# Editing a helical minibinder against Giardia ADP-ribosylation factor

A helical glutamate sits in the middle of this site on ADP-ribosylation factor from Giardia intestinalis, offering a charged tip for polar partners and a short carbon stem for packing. The structures and binding effects described here are computed, so they are plausible estimates rather than measurements.

Target sequence: MGAASSRPARHKTAKLLILGRQFSGKSTLINYLKTNSFTVVNPTINFTAEKYNRYEVIDVGGSAEMMQLWSEHYSGTQTCLFVVDGTSPLDQARDLIKDILGHTDMRASRFAVVVTKIDQPGVSQKADYYRTTLQLDKDRVQEVFMFCGLDGQGCDKIAQWLDVPKQP

Starting binder: QDPWTRFNQRLNALIQRLRRRLFRIASSGGSASEGLSEEEVSELLLTGEGLSLYSREQRRAVRRAARQFRREYRRILRQARREERQQ

Predicted complex (target, then binder):
Amino acid sequence: MGAASSRPARHKTAKLLILGRQFSGKSTLINYLKTNSFTVVNPTINFTAEKYNRYEVIDVGGSAEMMQLWSEHYSGTQTCLFVVDGTSPLDQARDLIKDILGHTDMRASRFAVVVTKIDQPGVSQKADYYRTTLQLDKDRVQEVFMFCGLDGQGCDKIAQWLDVPKQP
Amino acid sequence: QDPWTRFNQRLNALIQRLRRRLFRIASSGGSASEGLSEEEVSELLLTGEGLSLYSREQRRAVRRAARQFRREYRRILRQARREERQQ
Repeated sequence: MGAASSRPARHKTAKLLILGRQFSGKSTLINYLKTNSFTVVNPTINFTAEKYNRYEVIDVGGSAEMMQLWSEHYSGTQTCLFVVDGTSPLDQARDLIKDILGHTDMRASRFAVVVTKIDQPGVSQKADYYRTTLQLDKDRVQEVFMFCGLDGQGCDKIAQWLDVPKQP
Repeated sequence: QDPWTRFNQRLNALIQRLRRRLFRIASSGGSASEGLSEEEVSELLLTGEGLSLYSREQRRAVRRAARQFRREYRRILRQARREERQQ
């Protein structure tokens, strides 16, 4: 007898919301988490919903048009990753993070920042730099991860953090 | 055809309509958008960069356009979810 009727896998599935500006490396990170390898990722213009680990992963596009729709996906979010391109100006990311964390539907979410393109010249790999520059609320933003999509640096730490069960 | 493929096709069409509408709004107030593509105008208007370049009337029109876009998005999203359940 399988445990299908007593199998609560779908009940245990949590919502992982992944946000970030267009070209932040968001899709590369998702692919690396799923496949543990670099793949040339076709741009996901708009939206995907996929399974990863115990999560249903909601990837909402980062174009200006799609940013208008981010809040449509906040309800029920257990865990959120915000992906920041390390080569880009950080003031926009700071403002976006503040807006997301200020939303009532995101008050209870686990939240972390993932900094990408850390292989590029001039990009800091120090978490404290980003915590200060992005003015991250230390009570709300649990981690700042560094991720390189070319070789997967940082992927294991992100995966381990994602594997932690929800907190009440 | 996969419901999410249809969804993304419909969403691409919505985005193009929004971009064209925003371009018309930006053009109604003069030269602030000269030399910019529809995508660039959409970026400026929807992120709020350079708000001093746009009149109060233009900013109101952008908010209305954005609200309509979000309503249409919700409609096609519900449709895609329904189609997925029926498969």

That glutamate is target Glu65, and all three binder helices meet it. Helix 1 also reaches target Asn46 and Phe47, helix 2 reaches Arg21, Ala64 and Gln68, and helix 3 lies along Gln68, Leu69, Glu72 and His73. Each trial edits the reference, meaning the best binder so far, and is compared with it.

## Trial 1: asparagine 8 to aspartate, tyrosine 73 to asparagine, arginine 81 to lysine

This variant is predicted to bind far worse, and cannot be placed reliably on the target. In the reference, binder Asn8 hydrogen-bonds to target Asn46 and the Phe47 backbone, while binder Tyr73 rests on target Leu69 and bonds to His73. Aspartate lacks asparagine's hydrogen-bond donor, and asparagine lacks tyrosine's reach, so either edit could be responsible.

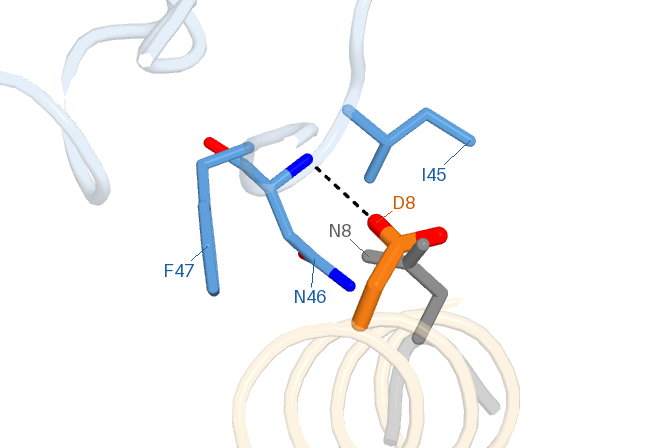
Asparagine 8 (gray) to aspartate (orange), with target Ile45, Asn46 and Phe47 in blue. These views use one predicted model apiece and draw its polar contacts as dashes; the text follows the consensus of the predictions, so the two can differ.

## Trial 2: leucine 46 to arginine, arginine 81 to lysine

The edited binder is predicted to bind better and becomes the reference. Its Leu46, in helix 2, lay against target Ala64, Glu65 and Gln68, whereas arginine finds no lasting partner. Position 81 stays out of contact. The binder shifts, bringing its Trp4 onto target Ala49 and its Val41 onto Glu65, but losing a salt bridge to target Arg21. These contacts do not clearly explain the gain.

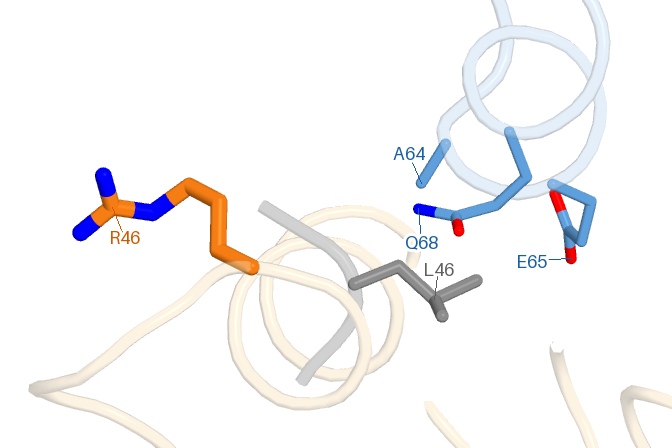
Leucine 46 to arginine, with target Ala64, Glu65 and Gln68.

## Trial 3: arginine 19 to methionine, phenylalanine 69 to tyrosine, leucine 77 to histidine

Predicted binding is far worse, and no dependable pose emerges. Methionine cannot keep the salt bridge from binder Arg19 to target Glu65. The other edits add polar groups where binder Phe69 covers target Glu65, Gln68 and Leu69, and where binder Leu77 meets target His73. Any of these may contribute.

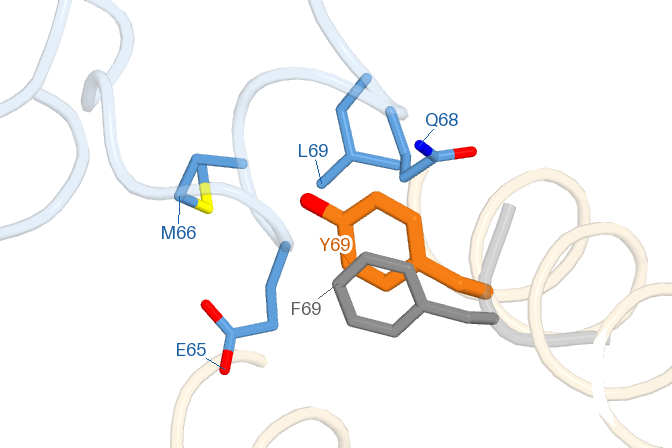
Phenylalanine 69 to tyrosine, overlaid on the reference pose, with target Glu65, Met66, Gln68 and Leu69.

## Trial 4: alanine 13 to arginine, leucine 44 to arginine, arginine 46 to leucine

This combination is predicted to bind far better, and all three edits pass into the reference. Binder Leu46 again nestles against target Ala64, Glu65 and Gln68, its backbone bonding to Gln68. Binder Ser42 regains a hydrogen bond to Glu65, binder Glu43 pairs with target Arg21 again, and binder Glu38 no longer sits near the like-charged Glu65.

Helix 2 thus appears better seated. Positions 13 and 44 have no lasting target contact before or after, but may act indirectly, so leucine cannot take sole credit.

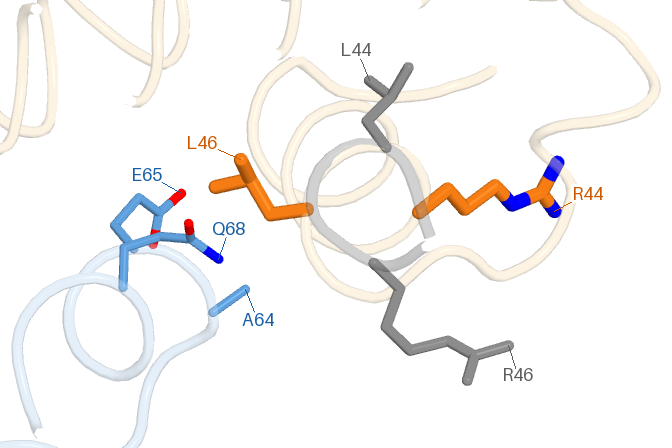
Arginine 46 to leucine and leucine 44 to arginine, with target Ala64, Glu65 and Gln68.

## Trial 5: asparagine 8 to glutamate, glutamate 39 to aspartate, leucine 77 to isoleucine

The result is predicted to bind worse. Binder Asn8 bonded to the backbone of target Asn46 and Phe47, but glutamate bonds only to Asn46, perhaps being too long for this spot. Binder residue 77 moves from target His73 to Phe47, and residue 39 loses a faint contact with target Gln22.

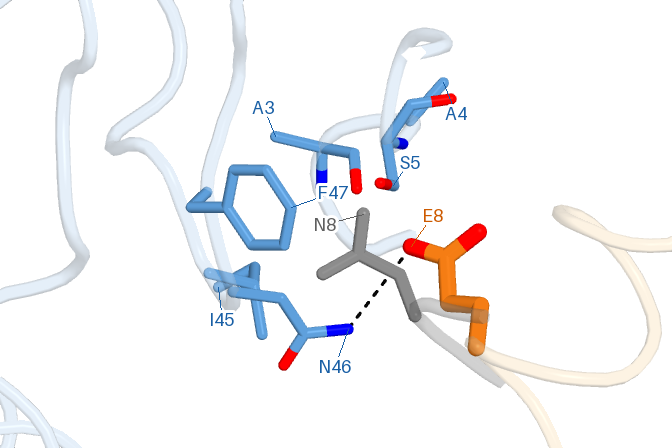
Asparagine 8 to glutamate, with target residues including Ile45, Asn46 and Phe47.

## Trial 6: glutamate 39 to serine, glutamate 43 to serine

Predicted binding is about the same, and the reference stands. Binder residue 43 gives up its salt bridge to target Arg21 and only grazes Ala64, while residue 39 leaves target Gln22. The bridge seems dispensable, as charge pairs exposed to water often are.

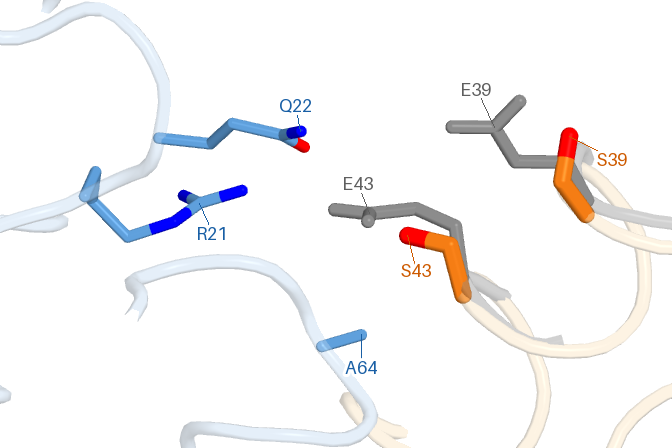
Glutamates 43 and 39 to serine, with target Arg21, Gln22 and Ala64.

## Trial 7: phenylalanine 7 to isoleucine, isoleucine 15 to glutamine

With these edits the binder is predicted to bind far worse. Its Phe7 leaned on target Phe47, a contact isoleucine fails to hold. Its Ile15 lay against target Glu65 and Met66, whereas glutamine leaves Met66 and hydrogen-bonds to Ser63 and Glu65. The new polar contacts apparently cannot repay the lost hydrophobic packing.

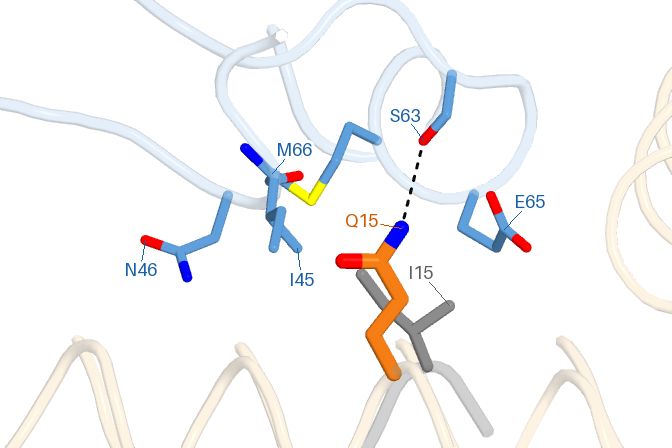
Isoleucine 15 to glutamine, with target residues including Ser63, Glu65 and Met66.

## Trial 8: leucine 18 to valine, arginine 70 to glutamine

The binding prediction hardly moves, and neither edit is kept. The shorter binder Val18 merely brushes target Glu65, where leucine made fuller contact. Binder Gln70, like arginine, rests on target Leu69 and bonds to Gln68, now through that residue's backbone. A positive charge seems unnecessary here.

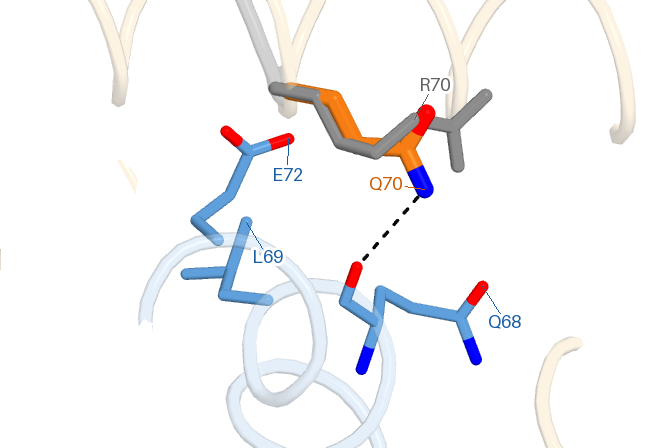
Arginine 70 to glutamine, with target Gln68, Leu69 and Glu72.

## Trial 9: phenylalanine 7 to asparagine, leucine 46 to lysine, arginine 70 to proline

This design is predicted to bind far worse, and its placement is uncertain. The edits remove the ring facing target Phe47, put a charge where leucine met target Ala64, Glu65 and Gln68, and replace another partner of Gln68 with proline, which may distort helix 3. Their effects cannot be separated.

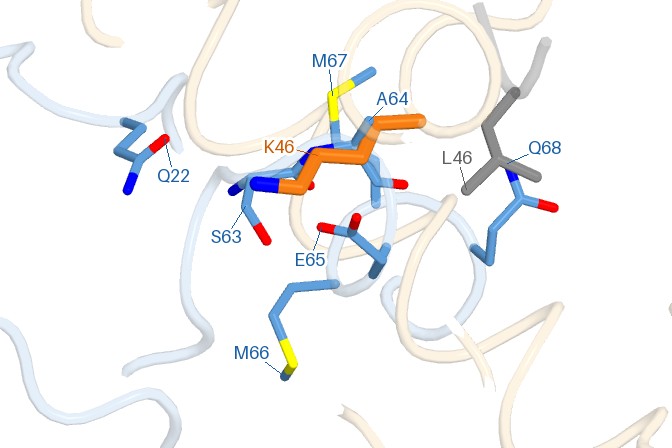
Leucine 46 to lysine, overlaid on the reference pose, with target residues including Ala64, Glu65 and Gln68.

## Trial 10: serine 42 to arginine, phenylalanine 69 to asparagine, tyrosine 73 to valine

Worse binding is predicted. Binder residue 42 exchanges its hydrogen bond with target Glu65 for a salt bridge. However, the rings at binder positions 69 and 73 spanned target Glu65, Gln68, Leu69, Glu72 and His73, and their replacements reach only Leu69, the asparagine scarcely at all. The lost coverage probably outweighs the new charge pair.

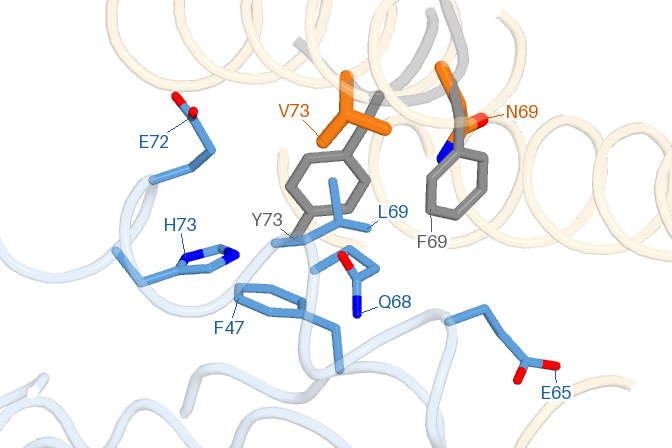
Tyrosine 73 to valine and phenylalanine 69 to asparagine, with target residues including Glu65, Leu69 and His73.

## Trial 11: arginine 19 to histidine, arginine 70 to tyrosine, leucine 77 to histidine

The variant is predicted to bind far worse. Binder His19 offers target Glu65 a hydrogen bond in place of a salt bridge, and binder Ser42 lets go of that glutamate. Binder Tyr70 bonds to target Glu72 instead of Gln68, while residue 77 still meets target His73. Since histidine is mostly neutral, poorer compensation of Glu65's charge is one plausible cause.

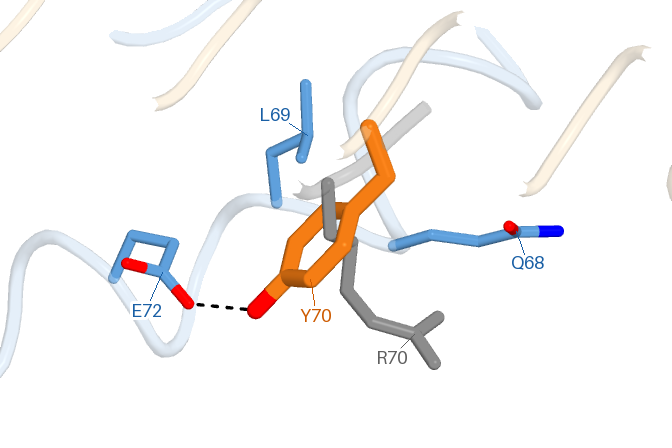
Arginine 70 to tyrosine, with target Gln68, Leu69 and Glu72.

## Trial 12: phenylalanine 23 to tyrosine, serine 27 to alanine, leucine 51 to serine

Predicted binding is essentially unchanged, so the reference stays. These helix 1 and loop positions hold no lasting target contact in either design. Binder Asn8 loses its bond to the target Asn46 backbone, apparently at little cost.

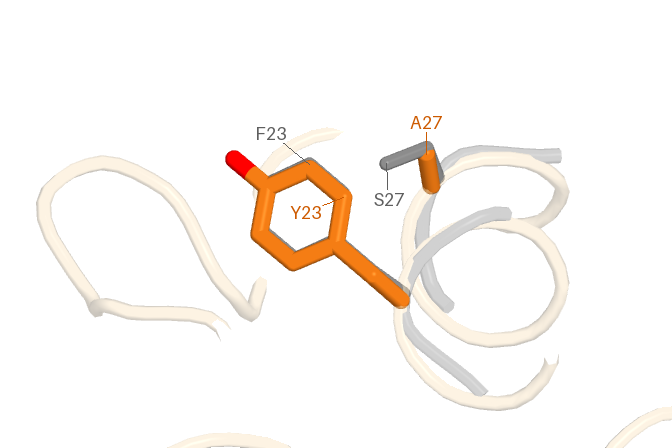
Phenylalanine 23 to tyrosine and serine 27 to alanine, with no target residue near enough to draw.

## Trial 13: asparagine 8 to tyrosine, alanine 66 to tyrosine

Here the binder is predicted to bind worse. Its Tyr8 loses asparagine's bonds to the target backbone and only skims Phe47. Its Ala66 grazed target Gln68, whereas tyrosine presses against Glu65 and Gln68 and bonds to the Glu65 backbone. Binder Leu46, Phe69 and Arg70 each lose a contact with Gln68, which suggests crowding.

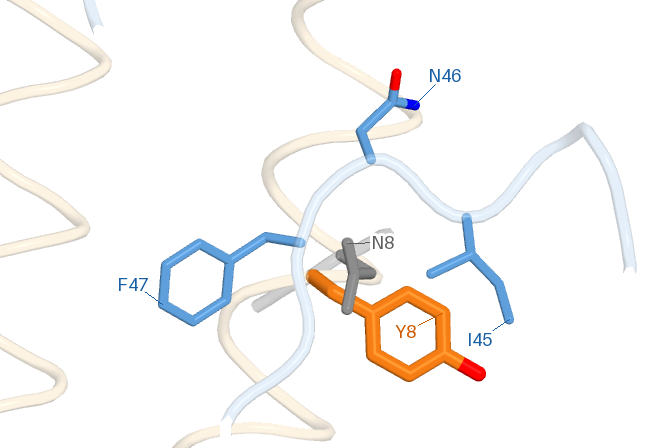
Asparagine 8 to tyrosine, with target Ile45, Asn46 and Phe47.

## Trial 14: glutamine 9 to arginine, leucine 53 to glutamate, lysine 81 to arginine

This variant is predicted to bind about as well as the reference and is not kept. Binder positions 9 and 53 remain out of contact. Binder Arg81, unlike lysine, forms a salt bridge with target Glu56, without evident benefit.

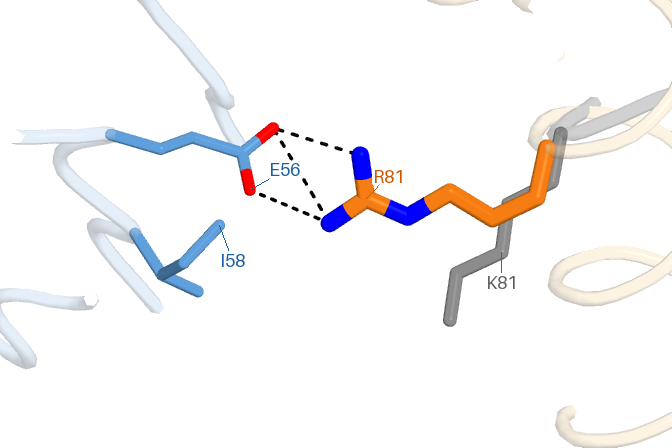
Lysine 81 to arginine, with target Glu56 and Ile58.

## Trial 15: tryptophan 4 to valine, isoleucine 15 to arginine, tyrosine 73 to histidine

The prediction is far worse binding. Valine loses the hold of binder Trp4 on target Phe47 and Ala49. Binder residue 15 keeps target Met66 but leaves Glu65, and binder residue 73 keeps target Leu69 and Glu72 but leaves His73. Binder Asn8 also loses its bonds to the target backbone, suggesting that helix 1 loosens.

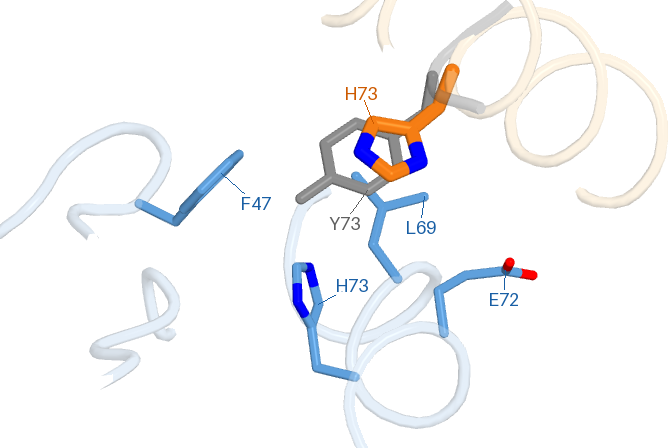
Tyrosine 73 to histidine, with target Phe47, Leu69, Glu72 and His73.

## The design with alanine 13 to arginine, leucine 44 to arginine and arginine 81 to lysine

The best design comes from trial 4: QDPWTRFNQRLNRLIQRLRRRLFRIASSGGSASEGLSEEEVSERLLTGEGLSLYSREQRRAVRRAARQFRREYRRILRQAKREERQQ

It is predicted to bind far better than the start, with a confidently modelled interface. None of its three changed residues holds a steady target contact, so direct contacts do not explain their contribution.

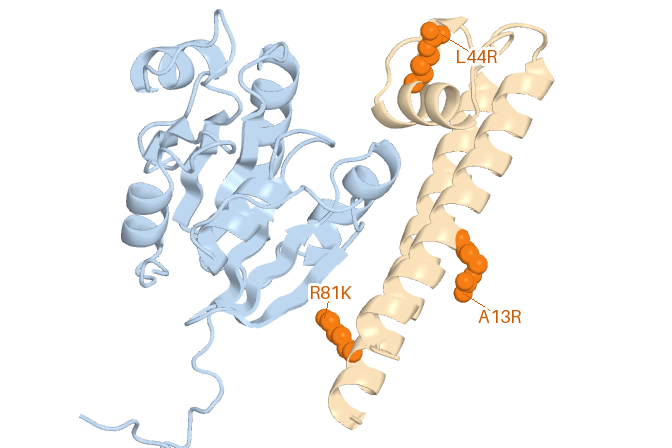
The final complex, with the target pale blue, the binder pale orange and side chains that differ from the start as orange spheres.

## What this target wants from a binder

Because the edits came in groups, preferences at single positions are inferences. On helix 1, the predictions favor aromatic residues at 4 and 7 against target Phe47, asparagine at 8 for the neighboring target backbone, a hydrophobic residue at 15 beside Met66, and arginine at 19 for Glu65. The best design seats its Leu46 against target Ala64, Glu65 and Gln68, although arginine was tolerated in a shifted pose. On helix 3, the predictions favor Phe69, Tyr73 and Leu77 along the target helix, with arginine or glutamine at 70.

Designs are expected to suffer from shrinking the interface rings, making the hydrophobic contacts polar, crowding target Gln68 or placing proline in helix 3. Outlying salt bridges to target Arg21 and Glu56 appear optional.